# Side chains at a nanobody interface with a DUF4387 protein

The target is a DUF4387 domain-containing protein from Pseudomonadota, possibly one domain of a longer chain. The binder is a nanobody of 119 residues. Every structure and effect described here is computed, and no binding has been measured.

Target sequence: MTKLGDVVERIRSKNAGPFWITVDIFCGDLEVFNLVRNTVTIPLVLQLTKVPIEALKRFELEDLMVVKFSFHRQEIQGSRGDRDMHGAQIANLFLELNIKVLV

Starting nanobody: QVQLVESGGGLVQAGGSLRLSCGASGTTRNILVLGWYRQASGKQRELVASINYLGIPDYADSVKGRFTISRDNAKNTVYLQMNSLKPEDTAVYYCKAILLRRSRRVSYWGQGTQVTVSS

Modelled complex:
Amino acid sequence: MTKLGDVVERIRSKNAGPFWITVDIFCGDLEVFNLVRNTVTIPLVLQLTKVPIEALKRFELEDLMVVKFSFHRQEIQGSRGDRDMHGAQIANLFLELNIKVLV
Amino acid sequence: QVQLVESGGGLVQAGGSLRLSCGASGTTRNILVLGWYRQASGKQRELVASINYLGIPDYADSVKGRFTISRDNAKNTVYLQMNSLKPEDTAVYYCKAILLRRSRRVSYWGQGTQVTVSS
């Protein structure tokens, strides 16, 4: 088991205007950025968060070594058993995400 | 705890090929990424190519199409096939491993192997 939070430098969530919450994955090294961009994919995040695809945006900021996900606030509130999921709860899902697949 | 030993460097004419090898020994179970860096005289060390535990490679733009990284999991060895070599590829090439130990990211480096490309 390999937790994303153990591999990356840090994970933070914040409001991005009135309608979006973002999660930033600060990778710290270019090799870790490449690892994260290849393993933390849109399908995996949709499965992790249970949001519809239209509620999720993904960005790769190579010069900052950041992989970013943005979630539409209304879809987050209705997408899981906890109706009022906040940014901190979403960041915890990412921290605990198992990225290692044994080959 | 992880030791990396590079081999395969040398002198080659422009347009030629070399194959670098990096053997990893010690506690290698949790290697996440294996990669090659290079450092030319007077320049900063730069990433050349890396390959992750899923076998997905990434390359610097300057070597795309000319270099191929691969790995042999049974031997814990990573290879760099360098084709169509140019004088600007002259550098010391270093192997690097990134792994987790006790939930902490750690890196190990090899000692390096010299590649010299003459025209």

Numbering runs sequentially along each chain, with no antibody scheme.

The starting design sits across helical target residues and the loops beside them. In the binder's CDR1, L32 lies against target V7 and L35, and V33 also meets target L35. In CDR2, Y53 reaches the target loop from I99 to V101, while D58 engages target N34, R37 and N38. In CDR3, K96 forms a salt bridge with target E31, R105 forms one with target D29, and L100 covers target T2, D6 and V7. From the framework, Y37 hydrogen-bonds to target E31.

Each variant carries mutations in the binder and is compared with its parent, the best design up to that point.

## 1. Position 50

Consider S to R at position 50. Relative to the parent, predicted affinity is greatly lowered. The original serine, in CDR2, only grazes target N34, and with arginine the binder has no reliable placement. A plausible reading is that this spot has little room for a long, charged side chain. The starting design remains the parent.

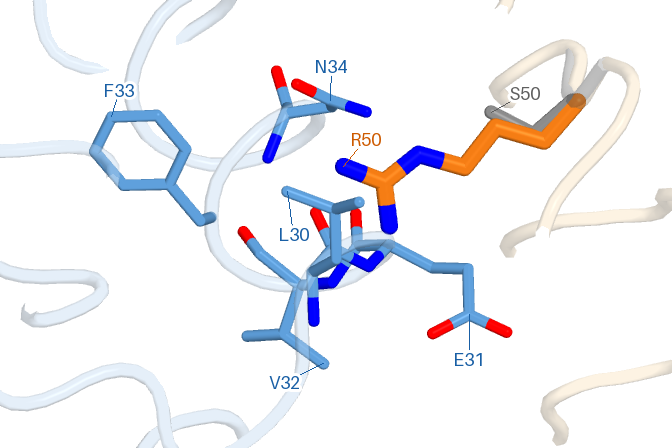
S to R at position 50 near target E31 and N34, overlaid on the parent's pose, with the old side chain gray, the new one orange and target residues blue. Only one of the repeated predictions is pictured each time, with dashes for its possible hydrogen bonds; a bond that most other predictions lack is treated as absent in the text.

## 2. Position 33

Predicted binding after V to F at position 33 is about the same. The valine in CDR1 rests on target L35, whereas the larger ring rests on target E31. Binder I31 and R71 gain backbone contacts with target L102 and V103, but framework residues Y37 and L47 lose packing around target E31. The gains and losses may cancel, and the mutation is not kept.

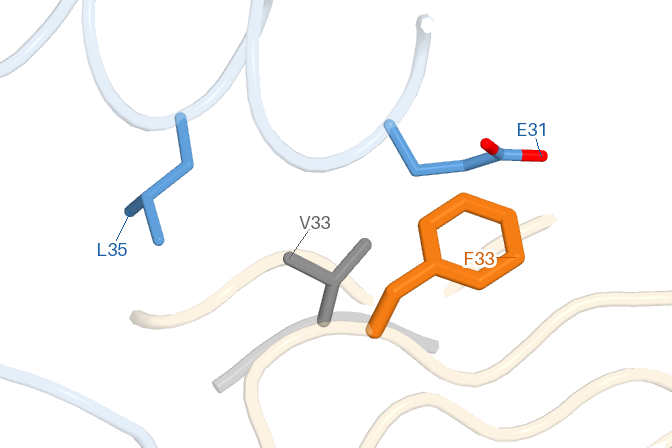
V to F at position 33, with target E31 and L35.

## 3. Positions 58 and 103

The variant with D to E at position 58 and S to G at position 103 shows far poorer predicted binding. In the parent, D58 makes polar contacts with target R37 and N38, and S103 brushes target D6. The variant finds no dependable pose. Glutamate keeps the charge but lengthens its reach, and glycine may loosen CDR3, so either could be responsible. Both are discarded.

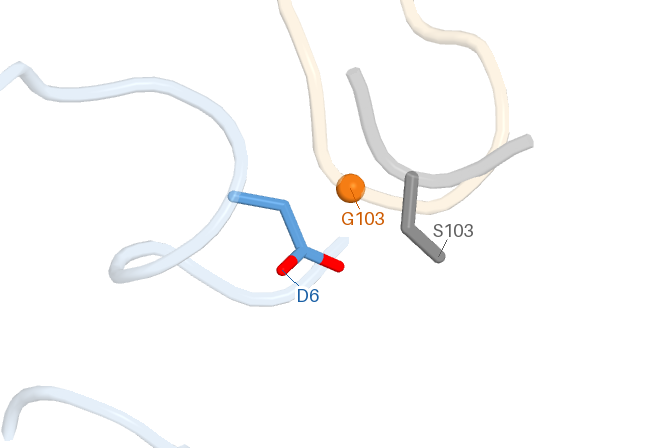
S to G at position 103 near target D6, overlaid on the parent's pose.

## 4. Positions 53 and 100

Consider Y to S at position 53 together with L to I at position 100. Predicted affinity is raised. The tyrosine packs on target L35, K100 and V101 and bonds to the loop backbone, whereas serine makes only glancing contact. Isoleucine keeps the leucine's hold on target D6 and V7 but leaves target T2.

Elsewhere, binder R105 gains a backbone hydrogen bond with target D6, I98 meets target V32, and D58 trades its bonds to target R37 and N38 for one to N34. Removing the ring may let the binder settle differently, though the two mutations cannot be separated. This variant becomes the parent.

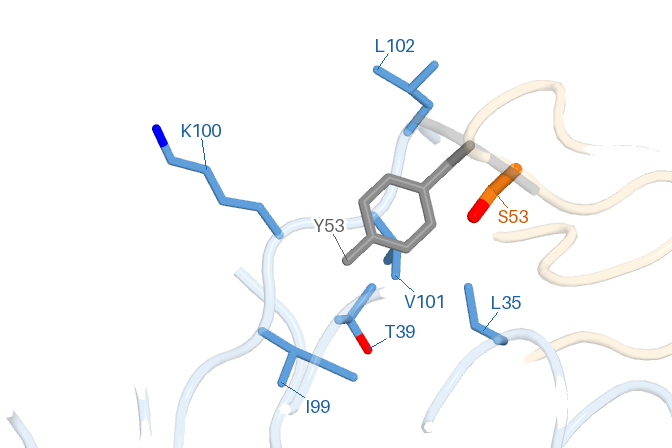
Y to S at position 53, with target L35, T39 and I99 through L102.

## 5. Position 54

Predicted binding after L to E at position 54 is much weaker. The leucine in CDR2 lies against target L35 and T39, and with glutamate no trustworthy pose emerges. In this parent, the likely cost is putting a charge where a nonpolar side chain covers the helix. The parent is unchanged.

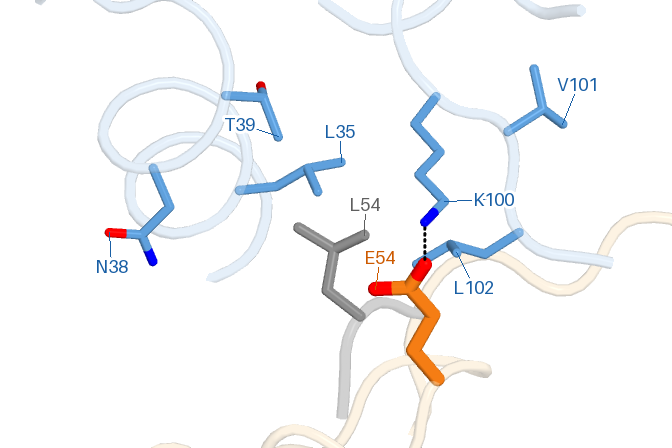
L to E at position 54, with target L35, T39 and K100 among the residues drawn.

## 6. Positions 29 and 104

The variant with R to T at position 29 and R to P at position 104 shows far poorer predicted binding. Binder R29 has no lasting contact with the target, and R104 only skims target D6, yet the variant's placement is uncertain. The contacts do not explain so large a loss, although proline could distort CDR3. Neither mutation is kept.

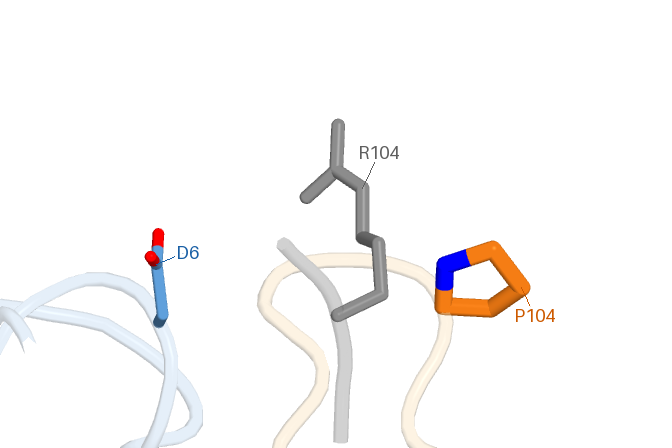
R to P at position 104 near target D6, overlaid on the parent's pose.

## 7. Positions 53 and 54

Consider S to I at position 53 with L to Y at position 54. Predicted affinity is lowered. Isoleucine packs on target V101, which serine only brushes. Tyrosine keeps the leucine's contacts and adds target I99 and K100, including a hydrogen bond to the K100 backbone. However, binder L32 leaves target L35, and D58 loses its bond to target N34. Extra bulk in CDR2 may gain local contact at the expense of the wider fit. The parent stays.

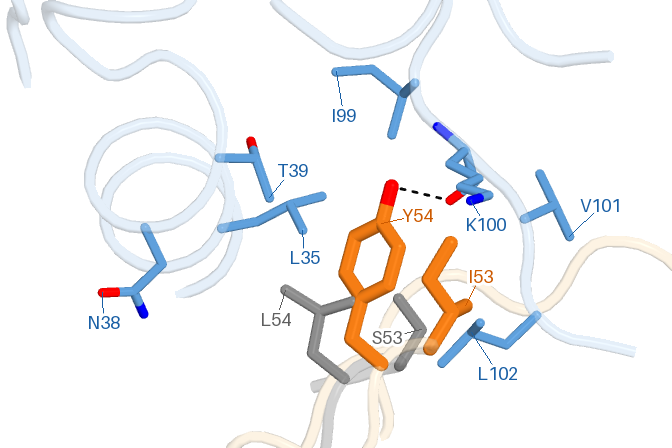
S to I at position 53 and L to Y at position 54, with target L35, T39 and I99 through L102.

## 8. Position 104

Predicted binding after R to P at position 104, now alone, is much weaker. The light contact with target D6 disappears. Binder R105 loses its backbone hydrogen bond to that residue, R101 gains one, and L32 comes off target V7. Proline restricts the backbone and lacks an amide hydrogen, so it probably reshapes CDR3. This mutation would suffice to account for the outcome of variant 6, and it is dropped.

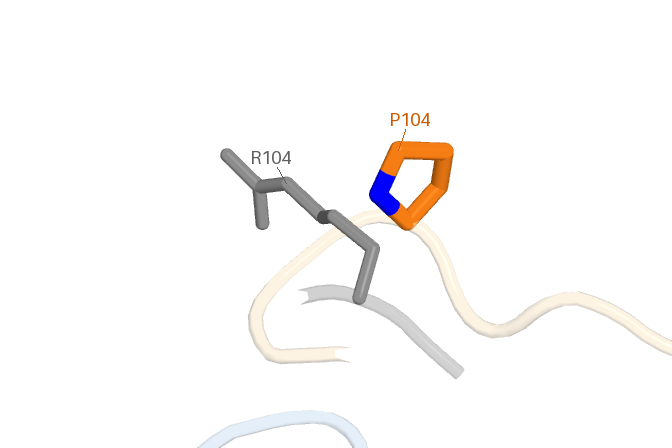
R to P at position 104, with the parent overlaid on the new pose and no target residue near enough to draw.

## 9. Position 100

The variant with I to K at position 100 shows far poorer predicted binding. Isoleucine sits on target D6 and V7, and with lysine the binder has no settled position. Although lysine might seem a natural partner for the aspartate, the result suggests that nonpolar packing against the valine matters more. Isoleucine stays.

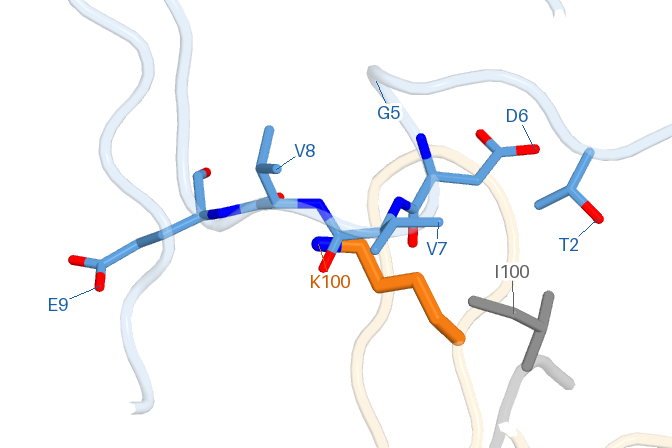
I to K at position 100 near target T2, D6 and V7, overlaid on the parent's pose.

## 10. Positions 50 and 96

Consider S to N at position 50 with K to Y at position 96. Predicted affinity falls sharply. In the parent, S50 lightly touches target E31, and K96 forms salt bridges with target D29 and E31. The variant cannot be placed reliably. Removing a positive charge from this acidic patch is a likely cause, though the larger residue at position 50 may contribute. Both are discarded.

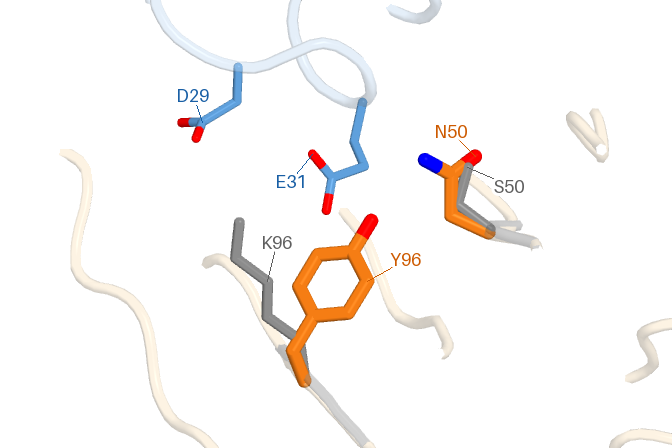
S to N at position 50 and K to Y at position 96 near target D29 and E31, overlaid on the parent's pose.

## 11. Positions 31 and 58

Predicted binding after I to P at position 31 and D to N at position 58 is much weaker. Binder I31 grazes target L102, and D58 hydrogen-bonds to target N34. No convincing pose remains in the variant. Proline may strain CDR1, while asparagine can still form hydrogen bonds but gives up the charge. The effects are not separable, and the parent stands.

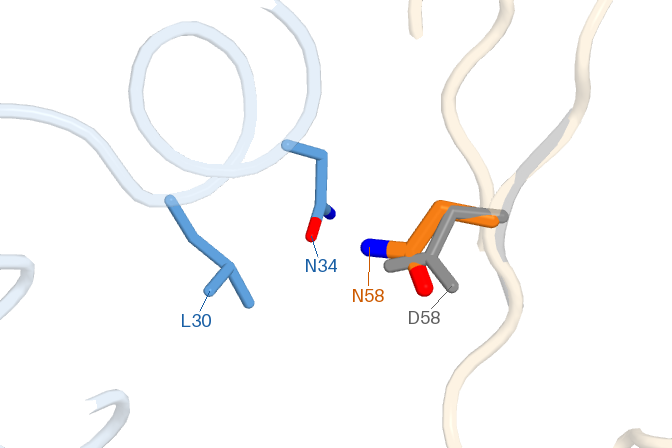
D to N at position 58 near target L30 and N34, overlaid on the parent's pose.

## 12. Positions 33 and 55

The variant with V to F at position 33 and G to L at position 55 shows better predicted binding. In this parent the valine touches target E31, and phenylalanine spans both E31 and L35. Neither glycine nor leucine at position 55 makes persistent contact. Binder K96 adds packing on target E31 and S107 bonds to target D29, while L32 and N52 lose target L35.

The ring may cover the helix more fully. Since it was neutral in variant 2, however, the gain may depend on L55 or on the mutations inherited from variant 4. This variant becomes the parent.

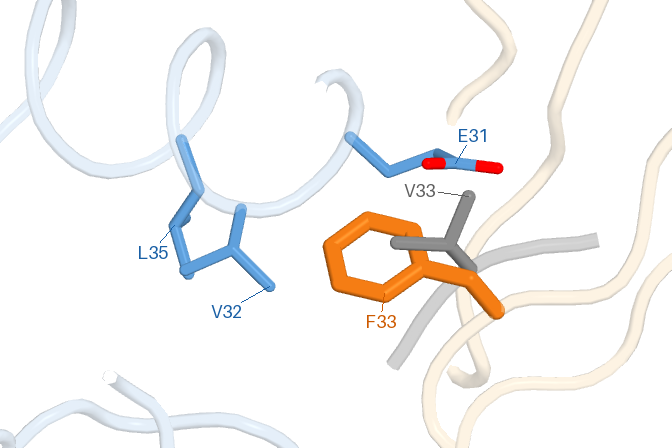
V to F at position 33, with target E31, V32 and L35.

## 13. Positions 50 and 98

Consider S to Q at position 50 with I to Y at position 98. Predicted affinity is greatly lowered. Binder S50 sits at the edge of target E31, and I98 packs against target D29 and E31. The variant has no credible pose. Both replacements are larger, so crowding around that glutamate is a reasonable guess. Neither is kept.

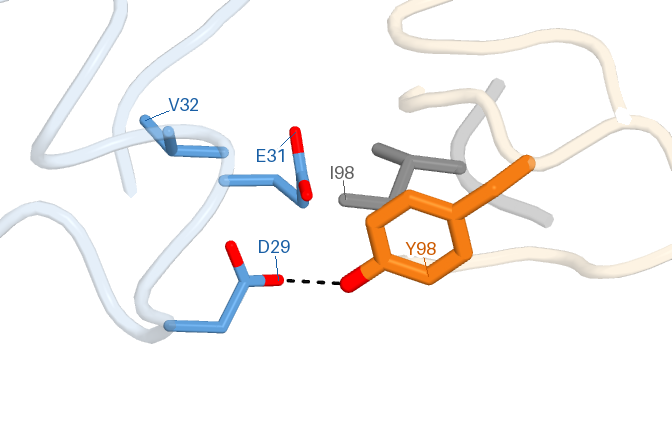
I to Y at position 98, with target D29, E31 and V32.

## 14. Positions 32 and 105

Predicted binding after L to E at position 32 and R to Y at position 105 is much weaker. Binder L32 rests on target V7, while R105 bonds to the backbone of target D6 and V7 and pairs with target D29. The variant's placement is unresolved. One mutation puts a charge by a nonpolar residue and the other removes a salt bridge, so either could be costly. The parent is retained.

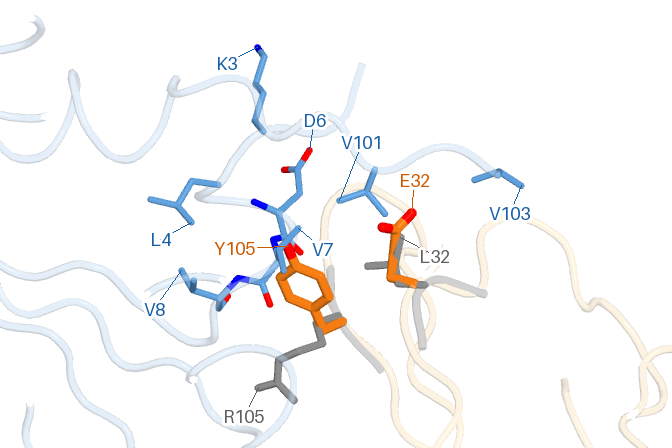
L to E at position 32 and R to Y at position 105 near target D6, V7 and V8, overlaid on the parent's pose.

## 15. Positions 33 and 103

The variant with F to V at position 33 and S to R at position 103 shows poorer predicted binding. Valine keeps contact with target E31 but loses L35. Arginine turns the serine's faint contact with target D6 into a salt bridge, while binder S107 loses its bond to target D29. The result fits a useful role for the ring in this parent, though the arginine could also be at fault. The parent stays.

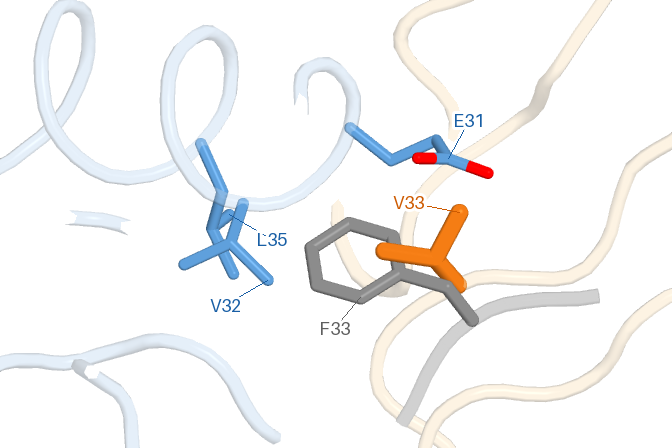
F to V at position 33, with target E31, V32 and L35.

## 16. Positions 54 and 96

Consider L to M at position 54 with K to T at position 96. Predicted affinity drops steeply. In this parent L54 lies against target L102, and K96 bridges target D29 and E31. The variant yields no reliable pose. Methionine is a conservative replacement, so suspicion falls on the lost lysine, as in variant 10, although neither variant isolates it. Both mutations are dropped.

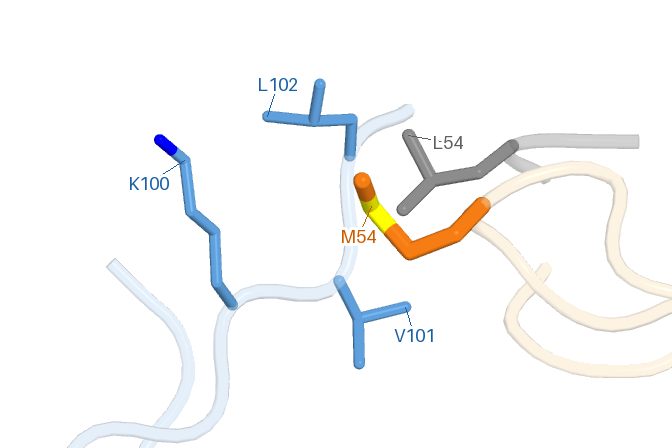
L to M at position 54 near target K100, V101 and L102, overlaid on the parent's pose.

## 17. Positions 58 and 98

Predicted binding after D to S at position 58 and I to Y at position 98 is much weaker. The parent uses D58 to bond with target N34 and I98 to pack on target D29 and E31, and the variant has no well-defined placement. The tyrosine is shared with variant 13, which hints at a poor fit, but shortening the aspartate may matter too. The parent is unchanged.

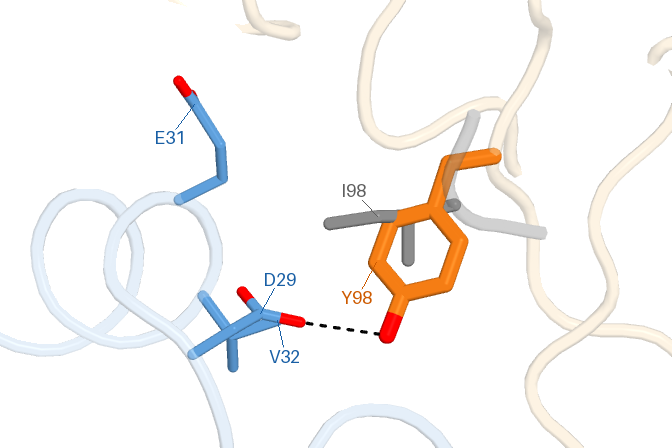
I to Y at position 98, with target D29, E31 and V32.

## 18. Position 54

The variant with L to E at position 54 shows better predicted binding. The leucine lies on target L102, whereas glutamate packs on target T39 and K100 and forms a salt bridge with that lysine. The pose shifts: binder N30 and I31 gain backbone hydrogen bonds to target L102, while F33 leaves target L35 and framework packing on target L30 and E31 is reduced.

The same mutation was strongly unfavorable in variant 5, where the leucine covered target L35 and T39. With F33 and L55 present, the leucine has already left that patch, which may free position 54 to pair with the lysine. The mutation is kept.

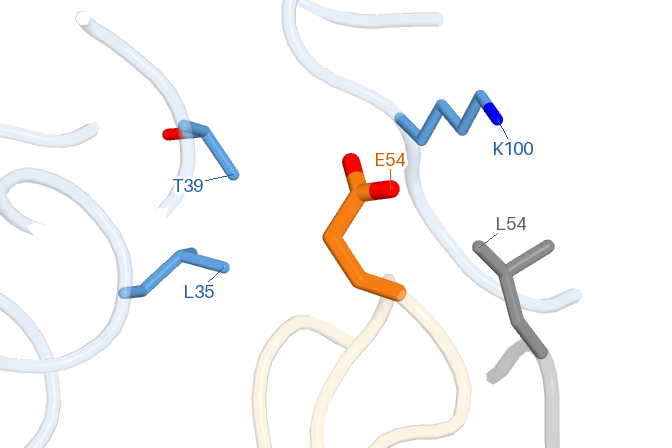
L to E at position 54 with target L35, T39 and K100, the parent overlaid on the new pose.

## The resulting design

Variant 18 is the best design overall. It carries F33, S53, E54, L55 and I100, is predicted to bind far better than the start, and has a confidently modelled interface.

Final nanobody: QVQLVESGGGLVQAGGSLRLSCGASGTTRNILFLGWYRQASGKQRELVASINSELIPDYADSVKGRFTISRDNAKNTVYLQMNSLKPEDTAVYYCKAILIRRSRRVSYWGQGTQVTVSS

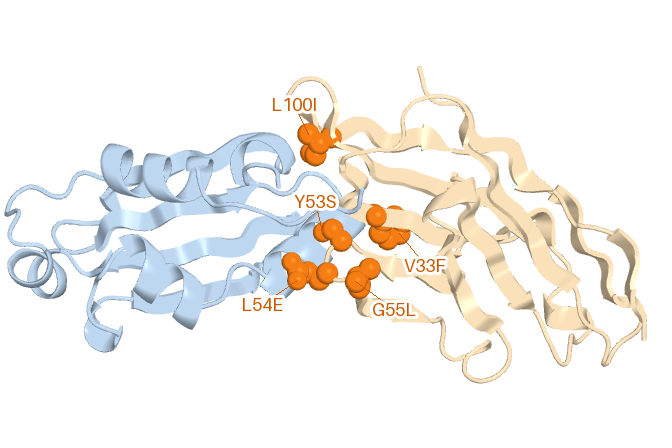
The whole final complex, with the target pale blue, the binder pale orange and the side chains that differ from the start as orange spheres.

## What this target wants from a binder

The predictions favor positive charge against target D29 and E31, supplied by binder R105 and K96, with I98 and F33 packed on E31 and Y37 hydrogen-bonded to it. They favor nonpolar side chains around target V7, supplied by binder L32 and I100. Along the target loop from K100 to V103, they favor backbone hydrogen bonds from binder N30, I31, S53 and R71, with L55 against target L102. An acidic residue at binder position 54 suits target K100, but was favored only once F33 and L55 were present.

Single mutations argue against arginine at binder position 50, lysine at 100 and proline at 104. Paired mutations give less certain warnings against enlarging positions 53 and 98, charging position 32, or replacing D58, K96 or R105. Above all, the predictions favor judging each side chain within its current parent, since the same mutation can have opposite effects when its neighbors change.